Researcher: The target is D-alanyl carrier protein from Bacillales: MEFNEKVLDLLAEVTETEEVKDDLNLNLFDEGLLDSMGTVQLLMEVESTLDITVPVSEFDRETWATPAMIIERLKEFE

The starting antibody Fv, numbered sequentially along each chain, is: VH: QVQLQESGPGLVKPSQTLSLTCSFSGFSLNTTLIAIGWIRQPSGKGLEWLAHIDGEDETDYNPSLKSRLTISKDTSKNQVSLKITSVTAADTAVYFCARELGVFKILSSWGQGTLVTVSS VL: DIQMTQSTSSLSASVGDRVTITCRASQSIDDDLNWYQQKPGKAVKLLIYWADKLQSGVPSRFSGSGSGTDYTLTISSLQQEDFATYFCQQGYSLPWTFGQGTKLEIK

Predicted starting complex, target first:
């Protein structure tokens, strides 16, 4: 629970909307809420705040597209 | 704001080493998520990707030129350098540096380019 | 290396026209296809990434489409400032490779 809340707080900050906390299945790329620099910012904040480093090779548009997916993928690298 | 600027010798003689410098500002080169790449364009021709280096010193080179290329960075100066050894007239081109965003495989911001002519 | 082919090297059109530019990859590239604009003496500008995502600050008249090996860039209503050369680039495997370019000339 604390981990999920931290990730959602970072997402809300980067996307500049609280919608990411209300709809965990929102496609962030298709909705234009997360773009190229926003994604890099998110991953850098995840590293500094949660001590998780995501390998570039593990990132893709299909499995990192929603708040729920991002939470699950980040748990794999915890 | 993100800025990249190339500097180079303008004119290089055949068989010499071409040295190029990319000076950048507005971002840090300290993570695997961001790299600086070099791209060249001979007059009236297409773009050719040469090499990149990321914030953790991981490098990749175009295999067609790999034996002649060396890319390096000086983090304290916000600079990335490219060297091309044993140049010929075929190396005459405009040389660009660009910021690469690795998770997207894009060249998000480019310098204006610098012309290098190889001539005796 | 993945070969990128832009079959049209130059194209003439008028302001207000709808223009399409095509790009074909020598193998499937899983939508890792980017579009760039080049004007003489200026920095190259990213327009479209992941085949259909508009880069921030790029006018909405630009759009991208396609999948697999076949991709297009569309300008819905050509403006005077769109006179430029357009390149596709694949990001599927190193080395990154570019199409030969399509020069758009405004009549």
């Amino acid at each position: 629970m604390e981990f999920n809340e931290k990730v959602l707080d970072l997402l809300a900050e980067v996307t500049e909307t609280e919608e990411v906390k209300d709809d965990l299945n929102l496609n962030l790329f298709d909705e234009g809420l997360l773009d190229s620099m926003g994604t890099v910012q998110l991953l850098m904040e995840v590293e500094s705040t949660l001590d998780i480093t995501v390998p570039v090779s593990e990132f893709d548009r299909e499995t990192w597209a929603t708040p729920a997916m991002i939470i699950e993928r980040l748990k794999e690298f915890e | 704001q993100v800025q990249l600027q190339e500097s180079g010798p303008g004119l290089v003689k055949p068989s010499q080493t071409l040295s190029l410098t990319c000076s950048f500002s507005g971002f840090s080169l300290n993570t695997t998520l961001i790299a600086i790449g070099w791209i060249r364009q001979p007059s009236g021709k297409g773009l050719e990707w040469l090499a990149h280096i990321d914030g953790e010193d991981e490098t990749d080179y175009n295999p067609s030129l790999k034996s002649r290329l060396t890319i390096s960075k000086d983090t304290s100066k916000n600079q990335v350098s490219l060297k091309i050894t044993s140049v010929t007239a075929a190396d005459t081109a405009v040389y660009f540096c660009a910021r690469e965003l690795g998770v997207f495989k894009i060249l998000s911001s480019w310098g204006q380019g610098t012309l290098v002519t190889v001539s005796s | 290396d993945i070969q990128m082919t832009q079959s049209t090297s130059s194209l003439s059109a008028s302001v207000g026209d709808r223009v399409t530019i095509t790009c074909r990859a020598s193998q499937s590239i899983d939508d890792d296809l980017n579009w760039y604009q080049q004007k003489p003496g200026k920095a190259v500008k990213l327009l479209i990434y992941w085949a259909d995502k508009l880069q921030s600050g790029v006018p909405s008249r630009f759009s991208g489409s396609g999948s697999g090996t076949d991709y297009t860039l569309t300008i819905s209503s050509l403006q005077q400032e769109d006179f430029a050369t357009y390149f596709c680039q694949q990001g599927y495997s190193l080395p990154w490779t570019f199409g030969q370019g399509t020069k758009l000339e405004i009549k």

Modeller: All the structures and outcomes here are computed predictions, and none has been tested experimentally.

Researcher: What happens with heavy L101F and light W50D together?

Modeller: That design is predicted to bind far worse than the start. Light Trp50 lies against the target's Phe29, Phe59 and Arg61. Aspartate forms a salt bridge with Arg61 and hydrogen bonds with target Ser36, but gives up the aromatic packing and sits near the negative charge of target Asp35. Heavy Phe101 loses leucine's contact with target Val40, and the pose shifts. Either replacement could be responsible.

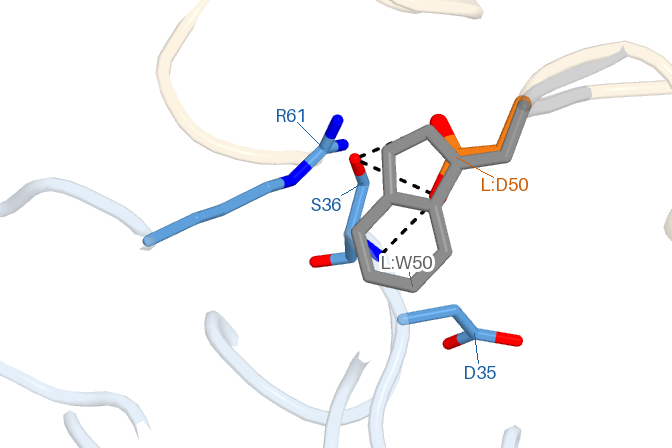
Light W50D near target Asp35, Ser36 and Arg61, with the old binder overlaid on the new pose, the old side chain gray, the new orange and target residues blue. Throughout, dashed lines are the polar contacts of just the one model drawn; some don't hold up in repeat predictions, and the text doesn't count them.

Researcher: And light W50F alone?

Modeller: It is predicted to bind much worse. No reliable pose emerges, so I can only infer that the smaller ring cannot span target Phe29, Phe59 and Arg61 as tryptophan does.

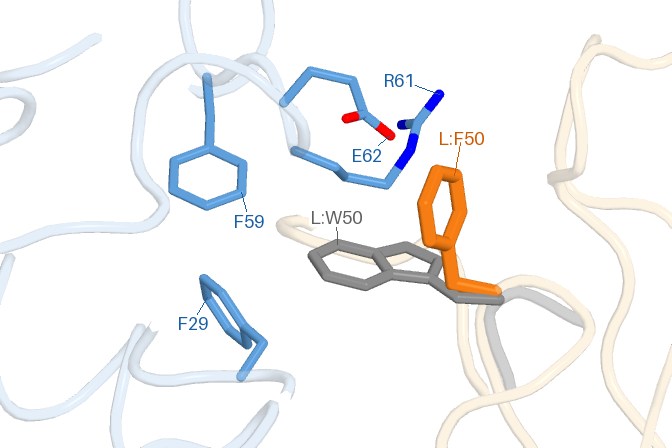
Light W50F with target Phe29, Phe59 and Arg61.

Researcher: What about heavy L33G, in CDR-H1?

Modeller: Predicted binding is far worse. Leucine rests against target Val40 and Leu43, and with glycine the antibody's placement becomes uncertain. Removing the side chain probably costs hydrophobic packing and may loosen the loop.

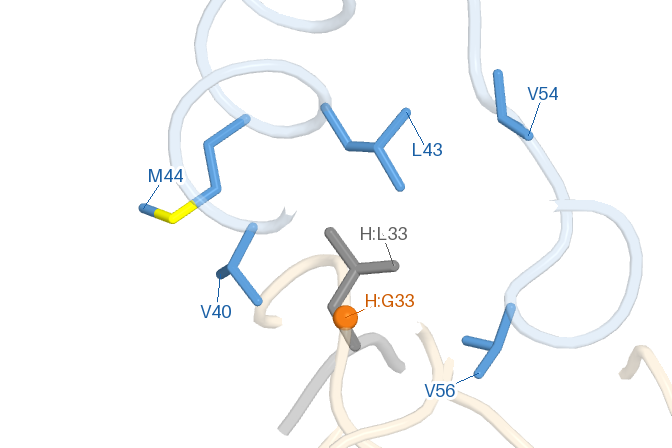
Heavy L33G with target Val40, Leu43 and Met44.

Researcher: How does heavy I106Q fare with light W50Q?

Modeller: The pair is predicted to bind worse. Heavy Gln106 turns a marginal contact with target Ser36 into a hydrogen bond, but light Gln50 leaves both target phenylalanines and only grazes Arg61. The lost packing may outweigh the new bond, though this design doesn't separate the two effects.

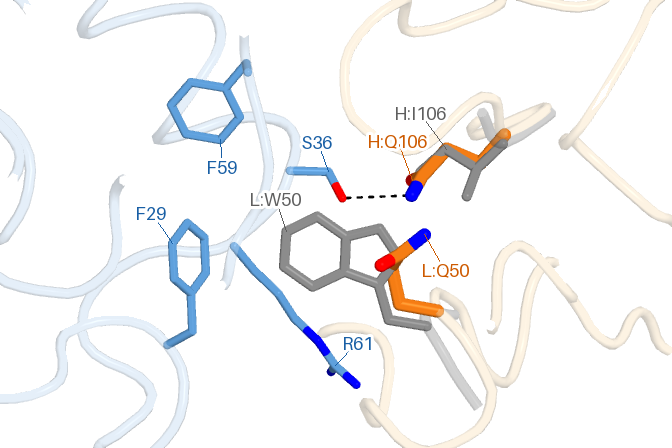
Light W50Q and heavy I106Q with target Phe29, Ser36, Phe59 and Arg61.

Researcher: What does heavy R99F do in CDR-H3?

Modeller: Predicted binding is about the same, so the start remains the parent sequence. Phenylalanine packs against target Met37, which arginine hardly reaches, while heavy Leu33 and Ile34 lose contact with target Val40. Gain and loss may cancel.

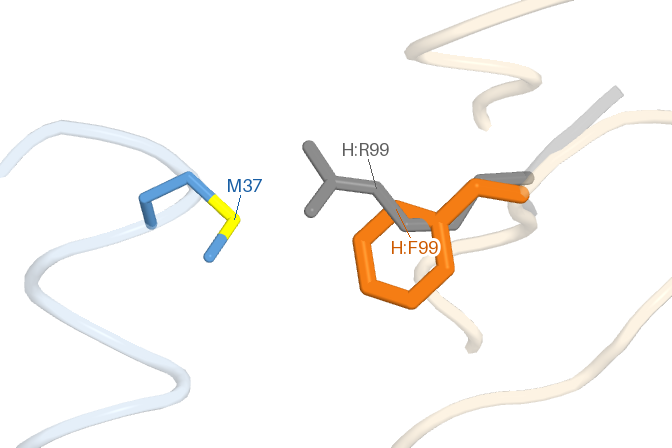
Heavy R99F beside target Met37.

Researcher: And heavy T32Y, in CDR-H1?

Modeller: This design is predicted to bind better and becomes the parent sequence. Threonine only brushes target Val56, whereas tyrosine lies across Thr53, Val54 and Val56 and hydrogen bonds to the Val54 backbone. A ring with a polar tip seems to suit this patch, where nonpolar surface adjoins accessible backbone. Heavy Leu33 also gains target Met44, and heavy Phe104 gains target Phe29.

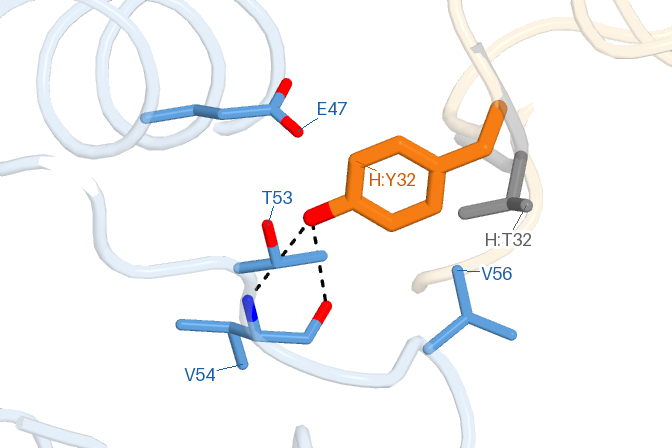
Heavy T32Y with target Thr53, Val54 and Val56.

Researcher: What about the same replacement next door, heavy T31Y?

Modeller: It is predicted to bind far worse than the parent sequence. Where threonine skims target Met44, tyrosine packs against Val40 and Met44 and hydrogen bonds to the backbone of Leu43 and Met44. However, heavy Tyr32, Leu33 and Val103 lose their packing with target Val54, Met44 and Val56, respectively. The ring may make its contacts at their expense.

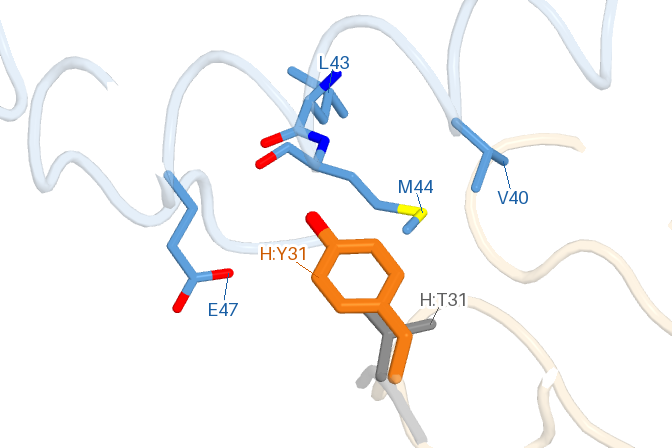
Heavy T31Y with target Val40, Leu43 and Met44.

Researcher: Suppose heavy Y32P comes with heavy G102F.

Modeller: Then predicted binding is much worse. Heavy Phe102 settles against target Val56, but proline keeps only a trace of tyrosine's contact with the target's Thr53 to Val56 stretch, and no hydrogen bond. Heavy Val103 also loses Val56. Adding proline or removing glycine can reshape a loop, so both may contribute.

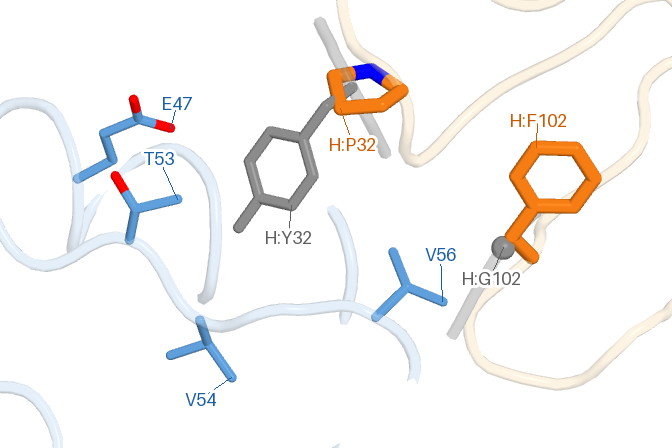
Heavy Y32P and G102F with target Thr53, Val54 and Val56.

Researcher: How about heavy I36V with light D52N?

Modeller: That combination is predicted to bind far worse. Heavy position 36 has no consistent target contact with either side chain. Light Asp52 forms a salt bridge with target Arg61 that neutral asparagine cannot, and light Asp31 loses its bridge to Arg61 too. Lost charge pairing is plausible, although an indirect effect of heavy Val36 remains possible.

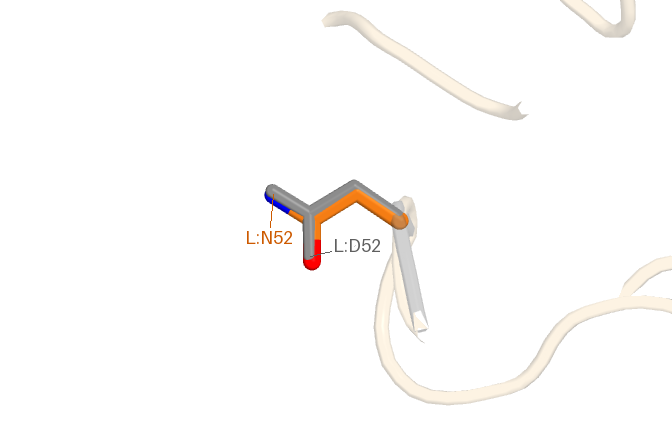
Light D52N, with the old binder overlaid on the new pose.

Researcher: And heavy Y32S with light K53R?

Modeller: Again the design is predicted to bind far worse. Light Arg53 behaves like lysine, touching target Phe29, pairing with Asp30 and sitting near positively charged Arg61. Heavy Ser32 gives up tyrosine's packing and backbone hydrogen bond, which suggests a cause, though neither replacement appears alone.

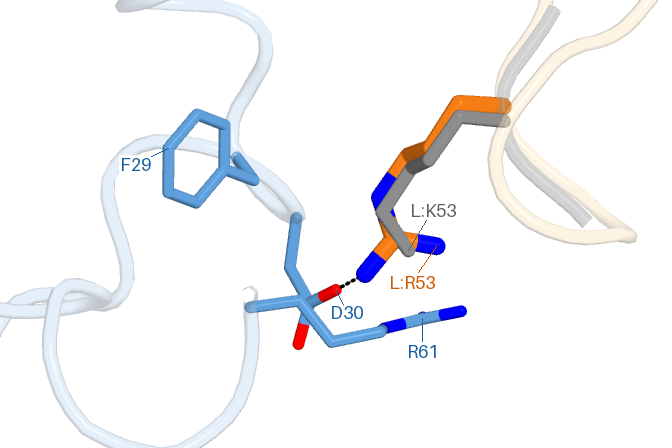
Light K53R with target Phe29, Asp30 and Arg61.

Researcher: What comes of heavy V103E plus light S56R?

Modeller: Predicted binding is much worse. In the parent sequence, heavy Val103 sits against target Val56 and Phe59, while light Ser56 scarcely meets target Asp35. The design has no dependable pose to interpret, but a charge on that hydrophobic patch could be costly.

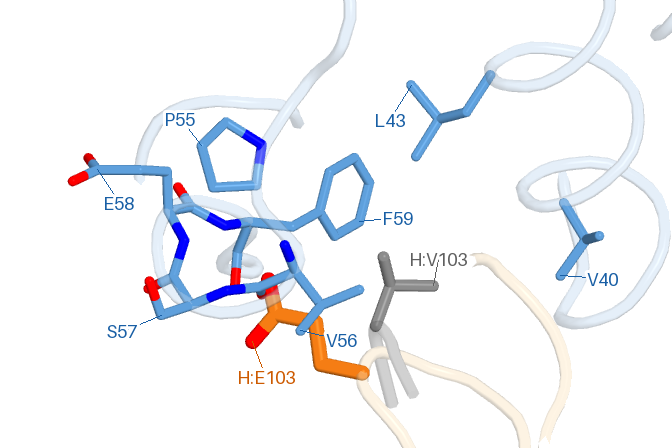
Heavy V103E overlaid on the earlier pose, with target Leu43, Val56 and Phe59.

Researcher: What does light K53I do in CDR-L2?

Modeller: It is predicted to bind better, and joins heavy Tyr32 in the parent sequence. Isoleucine gives up the salt bridge to target Asp30, keeps Phe29 and packs against Arg61, where lysine puts two positive charges close together. Relieving that repulsion may matter more than the bridge. Elsewhere, heavy Phe104 gains target Phe59, while light Asp31 loses its bridge to Arg61.

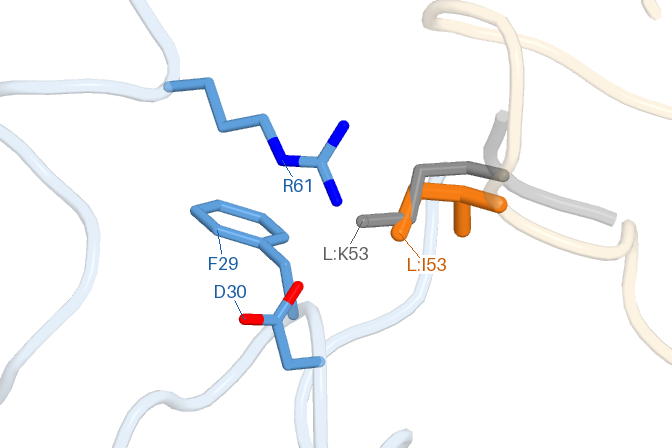
Light K53I with target Phe29, Asp30 and Arg61.

Researcher: And heavy G102K together with heavy V103L?

Modeller: The pair is predicted to bind better, so both enter the parent sequence. Heavy Lys102 packs against target Val56, which glycine only grazes. Heavy Leu103 keeps valine's contacts with target Val56 and Phe59 and extends to Leu43. A few contacts disappear, including heavy Leu101 with target Val40. Fuller coverage of the hydrophobic patch may explain the gain, but neither replacement can be credited alone.

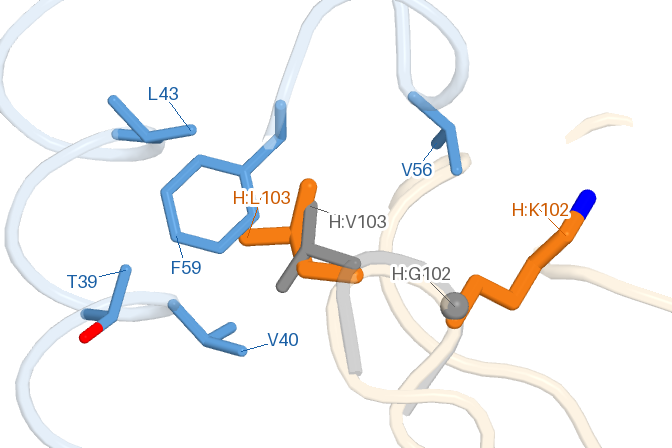
Heavy V103L and G102K with target Leu43, Val56 and Phe59.

Researcher: What about light Y49H, in the framework?

Modeller: Predicted binding is essentially unchanged, and the parent sequence keeps tyrosine. Histidine loses the packing and backbone hydrogen bond with target Ser36, and heavy Phe104 loses target Phe29. The contacts don't explain why this costs so little.

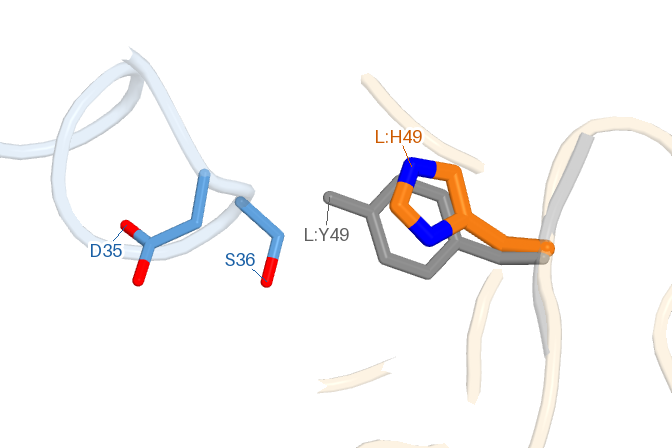
Light Y49H with target Asp35 and Ser36.

Researcher: How does heavy L103Y fare?

Modeller: It is predicted to bind far worse. Tyrosine retains leucine's three partners and adds packing and a backbone hydrogen bond at target Val54, while heavy Tyr32 stops packing there. The two rings may compete, but the contacts alone don't account for so large a drop.

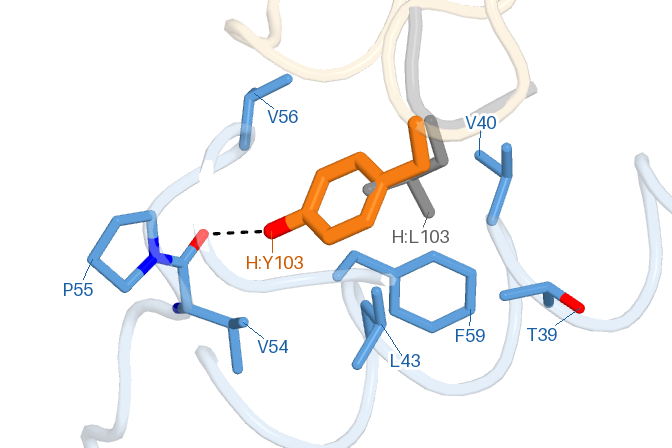
Heavy L103Y with target Leu43, Val54, Val56 and Phe59.

Researcher: And light W50D by itself?

Modeller: This design is predicted to bind worse than the parent sequence. Aspartate makes a salt bridge with target Arg61, whereas tryptophan packs against Phe29, Phe59 and Arg61 and has a backbone hydrogen bond with that arginine. Charge pairing apparently cannot stand in for the broad ring.

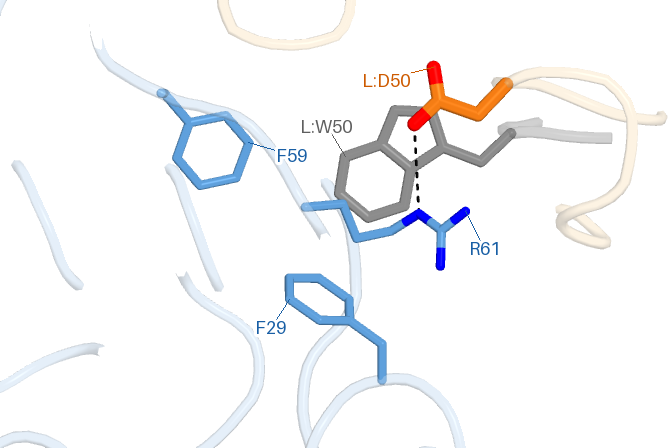
Light W50D with target Phe29, Phe59 and Arg61.

Researcher: Which design is best overall?

Modeller: The one carrying heavy T32Y, G102K and V103L with light K53I. It is predicted to bind far better than the start, with a confidently modelled interface: VH: QVQLQESGPGLVKPSQTLSLTCSFSGFSLNTYLIAIGWIRQPSGKGLEWLAHIDGEDETDYNPSLKSRLTISKDTSKNQVSLKITSVTAADTAVYFCARELKLFKILSSWGQGTLVTVSS VL: DIQMTQSTSSLSASVGDRVTITCRASQSIDDDLNWYQQKPGKAVKLLIYWADILQSGVPSRFSGSGSGTDYTLTISSLQQEDFATYFCQQGYSLPWTFGQGTKLEIK

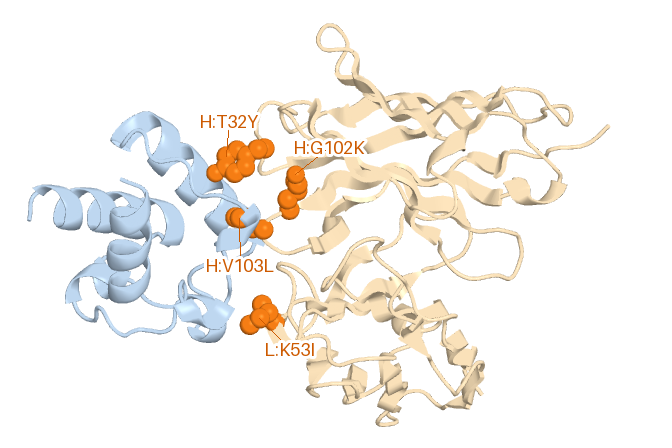
The whole final complex, with the target pale blue, the binder pale orange and side chains that differ from the start as orange spheres.

Researcher: So what does this target want from a binder?

Modeller: The predictions favor broad hydrophobic packing with a few well-placed polar contacts. On the heavy chain, that means tyrosine at 32 along target Thr53, Val54 and Val56, leucine at 33 against target Val40 and Leu43, and an aliphatic side chain at 103 against target Val56 and Phe59, best as leucine alongside heavy Lys102. Heavy Leu101 and Phe104 cover the surface around target Ser36. On the light chain, they favor tryptophan at 50 across target Phe29, Phe59 and Arg61, with nonpolar isoleucine at 53 and probably an acid at 52 beside that arginine.

They disfavor shrinking light Trp50 or heavy Leu33, and placing tyrosine at heavy 31 or 103, where new contacts come with the loss of existing ones. Paired replacements also caution against a small residue at heavy 32 or a negative charge at heavy 103.